# Minibinder mutations against a phage integrase central domain-containing protein

The target is a phage integrase central domain-containing protein from Burkholderiaceae.

Target sequence: MDLRNRGREAASVAAAALTFEKAARQVHDELKPSWKSEKHAIQWISSPETYVFPKLGNRKLDASSPSDCADILHPIWLTKTATASRTRQRMHAVMQ

Starting binder sequence: SSSLVYEMEFRGKRHILRARKENGRYSLEVESNGNDPEVMRELQELKERLARGEDAERAMLEIAAEVAKRDPELSEKLSQAFAAMLFL

Modelled complex:
């Protein structure tokens, strides 16, 4: 049995028990070392902070449904399409 | 693979969307108790574009944007369904 796989599976299960905001900040922290600039790292979390956390931040990650996420995004799809796409991608990364 | 069953009710008609994502590729089947021709036209258009391998997010946004020009309420309902599908 591969101990690295067991550790990753345990961390994934633990992340699913977090609230959406805590999970997002944990993913953000895990991704920071891979980014070349601190500006990009700061900007990555800004769209979740603006659009996602006010509605879903305190909800447990495993209680967040695709419909809940869609309710956040669809109001800005046609007016802020690039922002909506980035926000969706970041939400999806957190939910995995 | 992952899948979603989404119920869309619009102007008294129900449509059940069965979306799947397999190997990064989306597909859509639609089940309807009624027949709203405008809803079915747009869902069939999406189904065909997905079957051709078009990028799902782009196809969905293009369809919703075109519908919004003539039926904003339908565009909003479609956008809700489409956004949910993109979390597969």
């Amino acid at each position: 049995m591969d101990l690295r796989n067991r550790g990753r599976e345990a961390a994934s299960v633990a992340a699913a028990a977090l609230t959406f905001e805590k999970a997002a900040r944990q993913v953000h922290d895990e991704l920071k070392p891979s980014w070349k600039s601190e500006k990009h790292a700061i900007q990555w979390i800004s769209s979740p902070e603006t659009y996602v956390f006010p509605k879903l931040g305190n909800r447990k990650l495993d209680a967040s449904s695709p419909s809940d996420c869609a309710d956040i995004l669809h109001p800005i799809w046609l007016t802020k399409t690039a922002t909506a796409s980035r926000t969706r991608q970041r939400m999806h990364a957190v939910m995995q | 693979s992952s899948s979603l069953v989404y119920e869309m009710e619009f102007r008294g008609k129900r449509h059940i969307l069965r979306a799947r994502k397999e190997n990064g590729r989306y597909s859509l089947e639609v089940e309807s108790n009624g027949n709203d021709p405008e809803v079915m036209r747009e869902l069939q258009e999406l189904k065909e574009r997905l079957a051709r391998g078009e990028d799902a997010e782009r196809a969905m946004l293009e369809i919703a944007a075109e519908v919004a020009k003539r039926d904003p309420e339908l565009s909003e309902k479609l956008s809700q369904a489409f956004a949910a599908m993109l979390f597969l």

All structures and binding outcomes here are computed predictions, not measurements.

Round 1. E57T changes a glutamate in binder helix 2 that hydrogen-bonds to target S85 and forms a salt bridge with target R88. With this mutation, the binder is predicted to bind less readily than its parent, the starting design. No reliable binding pose emerges. Threonine is short and uncharged, so it probably cannot replace either interaction.

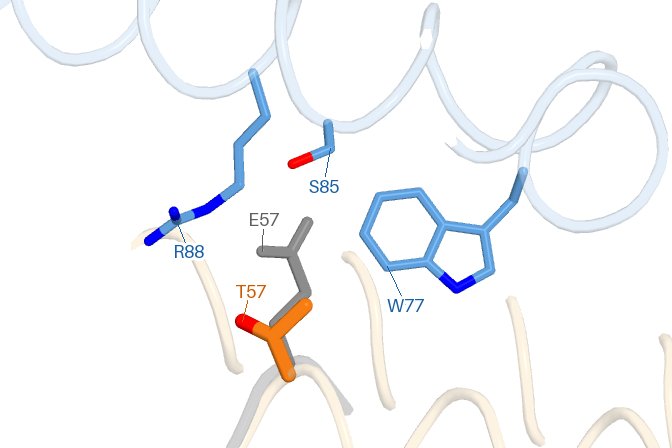
E57T near target W77, S85 and R88, with the old side chain gray, the new one orange and target residues blue. Throughout, dashed lines are the polar contacts of just the one model drawn; the text follows the consensus of the predictions, so the two can differ.

Round 2. Q80K replaces a glutamine in binder helix 3 that lies against target H74 and hydrogen-bonds to it. Following the mutation, the complex shows improved predicted binding, and this design becomes the parent. K80 still touches H74, without the hydrogen bond, while target W77 gains contact with binder M60 and S79 and loses binder A83. A positive charge may suit the nearby target D71, although no salt bridge appears here.

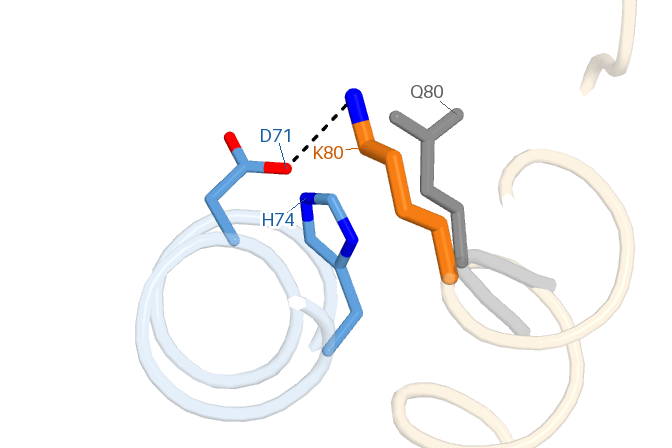
Q80K beside target D71 and H74.

Round 3. E76M and K80E alter two helix 3 residues that rest against target H74. The predicted outcome for target engagement is a loss. The binder cannot be placed with confidence. Repulsion between E80 and target D71 is plausible, but E76M may also contribute.

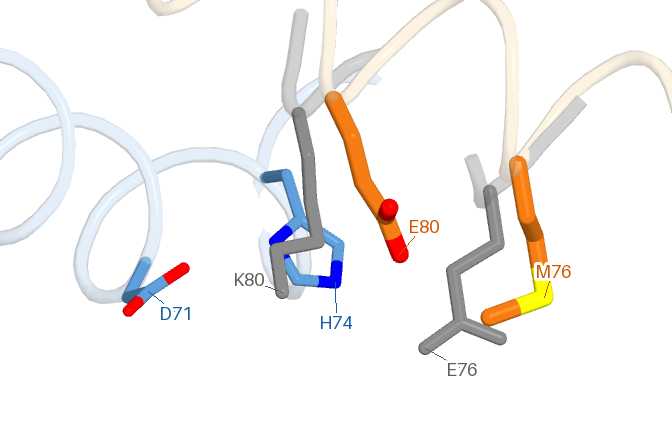
K80E and E76M with target D71 and H74.

Round 4. S79M and L86V change two helix 3 residues touching target W77; L86 also meets target R88 through packing and a backbone hydrogen bond. The binder is now expected to bind less readily. Its pose is uncertain. Valine is shorter than leucine and less suited to a helix, which may matter, but its effect cannot be separated from the methionine's.

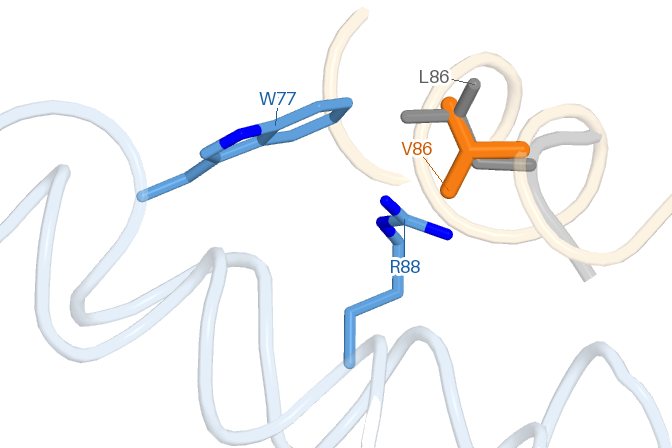
L86V with target W77 and R88.

Round 5. E57K and L86Y replace the glutamate that bonds to target S85 and R88 and the leucine lying against target W77 and R88. Following the pair, the modelled complex shows severely impaired binding. No dependable contacts can be read. Lysine probably repels R88, and tyrosine may be too bulky for the leucine's space.

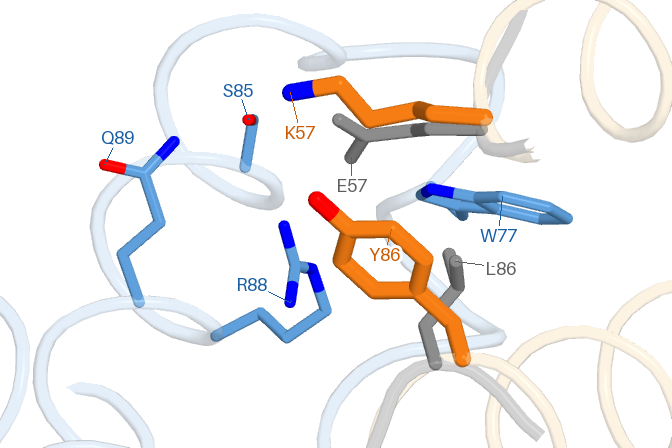
E57K and L86Y, laid onto the parent's pose, with target W77, S85, R88 and Q89.

Round 6. L61V shortens a helix 2 residue touching target T81, and E76K reverses the charge of a helix 3 residue touching target H74. The computed outcome for engagement is an improvement, and both mutations pass into the parent. V61 contacts target W77 as well as T81, while K76 has no consistent partner on the target. A closer fit at W77 could be responsible, as could less negative charge near target D71.

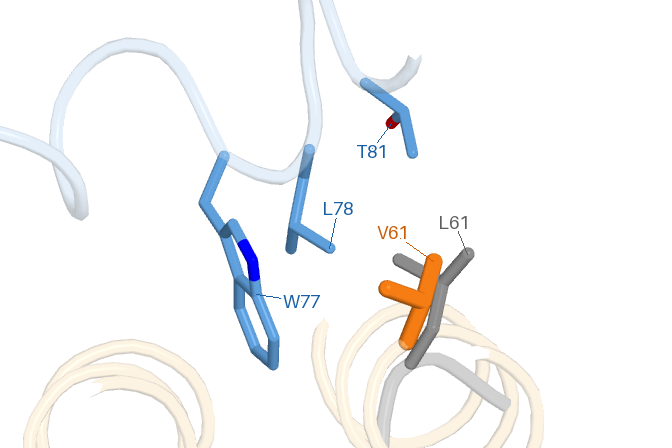
L61V with target W77, L78 and T81.

Round 7. L86W replaces the leucine that lies along target R88 and shares a backbone hydrogen bond with it. The binder is now predicted to bind far less readily. It finds no convincing position on the target. The likely reason is that the large indole ring does not fit where leucine does.

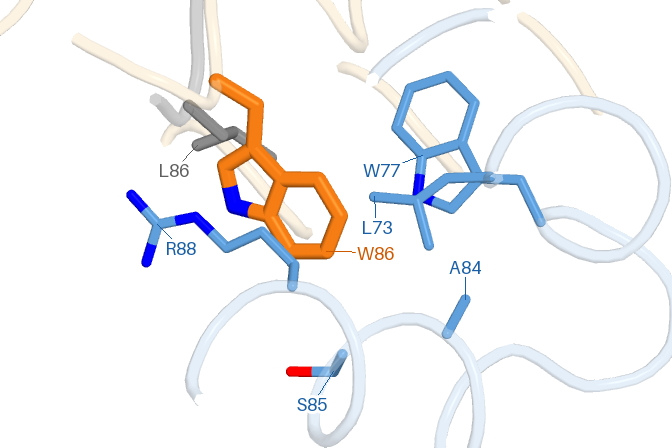
L86W among target L73, W77, A84, S85 and R88.

Round 8. A84L enlarges a helix 3 alanine that touches target P66. Following this mutation, the complex shows impaired predicted binding. L84 reaches target P66, S67 and A70, and binder K80 gains a salt bridge to target D71. However, binder L4 leaves P66 and binder F87 leaves target M95. The added bulk may keep F87 from seating fully.

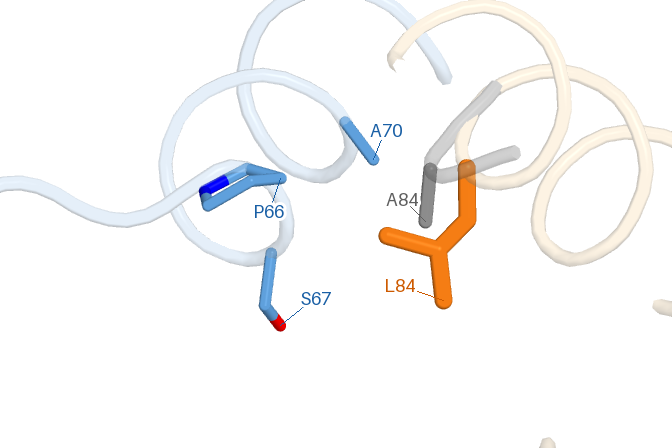
Binder A84L with target P66, S67 and A70.

Round 9. S79R changes the helix 3 serine next to target W77. The predicted outcome for engagement is essentially no change, so the parent stays. R79 lies across target H74, W77 and L78 and hydrogen-bonds to the H74 backbone, while binder K80 pairs with target D71. Binder L4 and A64 lose target P66 and L78, respectively. These losses, or the cost of ordering a flexible arginine, may cancel the gains.

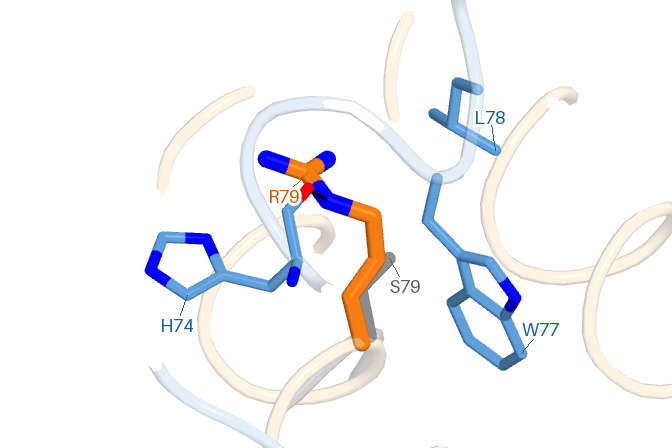
S79R with target H74, W77 and L78.

Round 10. F82N replaces a helix 3 phenylalanine that sits against target W77. The binder is now expected to bind much less readily. No trustworthy arrangement of the two chains results. A small polar amide probably cannot cover the tryptophan as an aromatic ring does, and it may also loosen the binder's own packing.

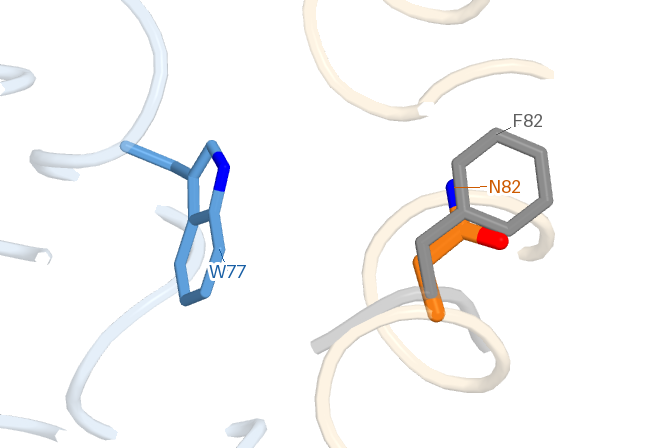
F82N beside target W77.

Round 11. M60F changes a helix 2 methionine that also contacts target W77. Following the mutation, the modelled complex shows greatly impaired binding. F60 only grazes W77, binder S79 loses its contact there, and binder L4 loses target P66. The rigid ring seems unable to adapt to a space that flexible methionine fills.

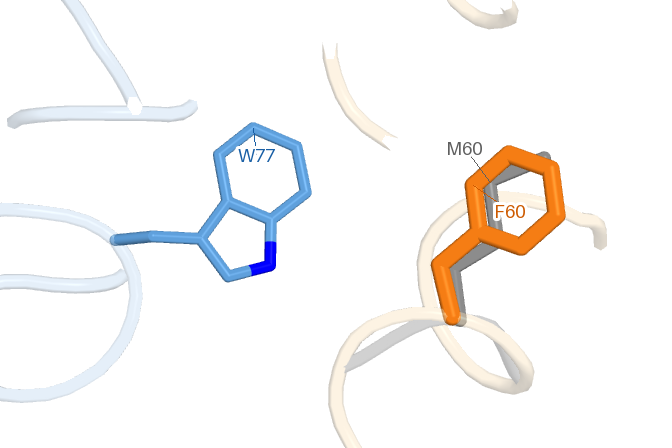
M60F beside target W77.

Round 12. A64Y and S79V replace a helix 2 alanine touching target L78 and the serine touching target W77. The computed outcome for engagement is a large loss. Y64 meets W77 and L78, V79 meets target H74 and W77, and binder K80 forms a salt bridge with target D71. These added contacts do not explain the result, and neither mutation can be singled out.

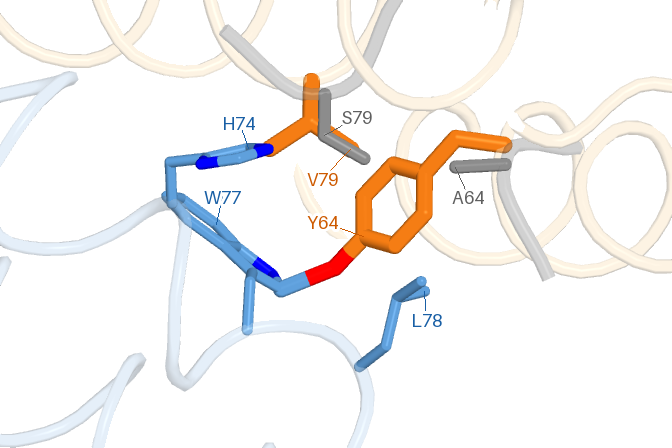
S79V and A64Y with target H74, W77 and L78.

Round 13. K80R swaps the lysine resting on target H74 for another positive residue. The binder is predicted to bind about as before, and the parent keeps K80. R80 retains the packing and adds a hydrogen bond to H74 and a salt bridge to target D71. Such bonds compete with water, so they may add little once the positive charge is present.

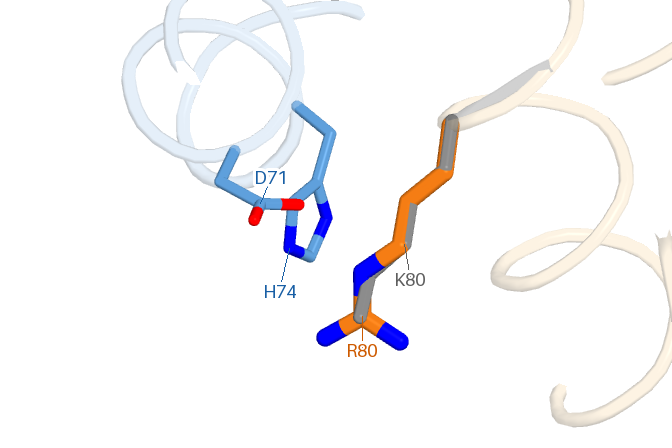
K80R with target D71 and H74.

Round 14. E57F replaces the glutamate bonded to target S85 and R88, and S79D replaces the serine against target W77. Following both mutations, the complex shows sharply impaired predicted binding. The binder's placement is unresolved. Phenylalanine cannot make the glutamate's polar bonds, and aspartate may be poorly tolerated beside the tryptophan, so either could contribute.

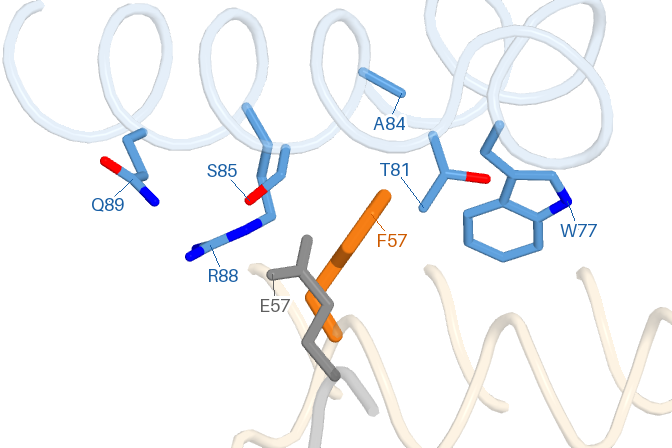
E57F among target W77, T81, A84, S85, R88 and Q89.

Round 15. A83I enlarges a helix 3 alanine whose only target contact is A70. The predicted outcome for engagement is a large improvement, and this design becomes the parent. I83 touches target A70, L73, H74 and W77. Binder K80 gains the salt bridge to target D71, while binder L4 loses target P66. Isoleucine probably fills a largely hydrophobic hollow that alanine leaves open.

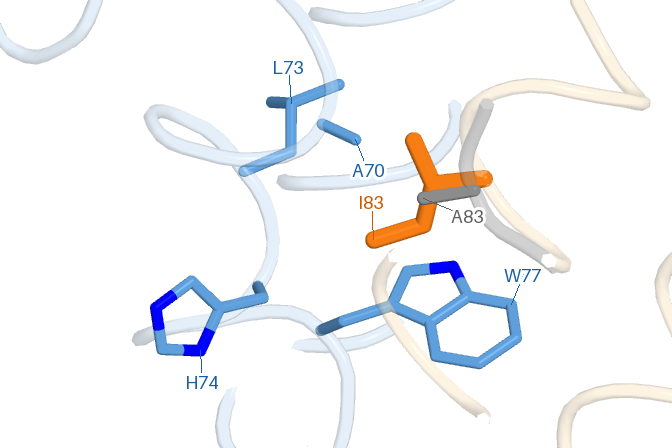
A83I with target A70, L73, H74 and W77.

Round 16. F82L and L86V shrink the phenylalanine against target W77 and the leucine that meets target R88 by packing and a backbone hydrogen bond. The binder is now predicted to bind far less readily. L82 and V86 keep those contacts, binder L4 regains target P66, and binder K76 gains a backbone hydrogen bond with target H74. Binder F87, however, loses target P66 and H92. The smaller side chains may let helix 3 shift and partly unseat F87, though the share of each is unknown.

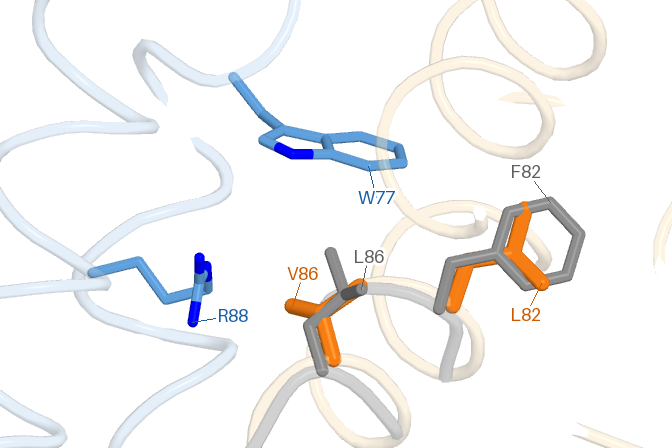
L86V and F82L with target W77 and R88.

The best design overall comes from round 15. It carries L61V, E76K, Q80K and A83I, has a confidently modelled interface, and is predicted to bind far better than the starting design.

Final binder sequence: SSSLVYEMEFRGKRHILRARKENGRYSLEVESNGNDPEVMRELQELKERLARGEDAERAMVEIAAEVAKRDPELSKKLSKAFIAMLFL

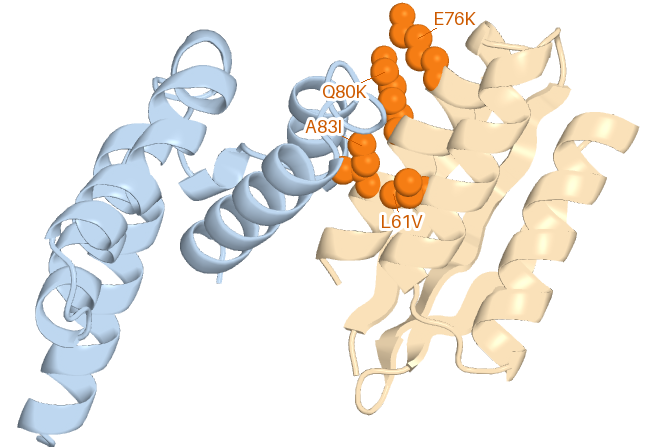
The final complex, with the target pale blue, the binder pale orange and side chains that differ from the start as orange spheres.

The predictions favor a binder whose helices 2 and 3 surround target W77 with closely fitted, mostly hydrophobic side chains: M60, V61, F82 and I83, together with S79. The clearest gain comes from isoleucine at binder position 83, which also reaches target A70, L73 and H74. Binder F87, never mutated here, appears to anchor a second patch formed by target P66, C69, L73, R88, M91, H92 and M95.

Around these patches, the predictions favor glutamate at binder position 57 for target S85 and R88, leucine at 86 against R88, and lysine or arginine at 80 near target D71 and H74. Valine at 61 and lysine at 76 are supported only as a pair. Position 79 tolerates arginine without benefit.

The predictions argue against giving up the acid at binder position 57, and against phenylalanine at 60, asparagine at 82, leucine at 84 and tryptophan at 86. Tyrosine at 64, glutamate at 80 and valine or tyrosine at 86 are also suspect, though each appears only alongside another mutation. Extra contacts alone are a poor guide: the salt bridge from binder position 80 to target D71 appears with better, unchanged and worse predicted binding. Added bulk is best avoided unless it fills an open space without displacing the side chains already seated on the target.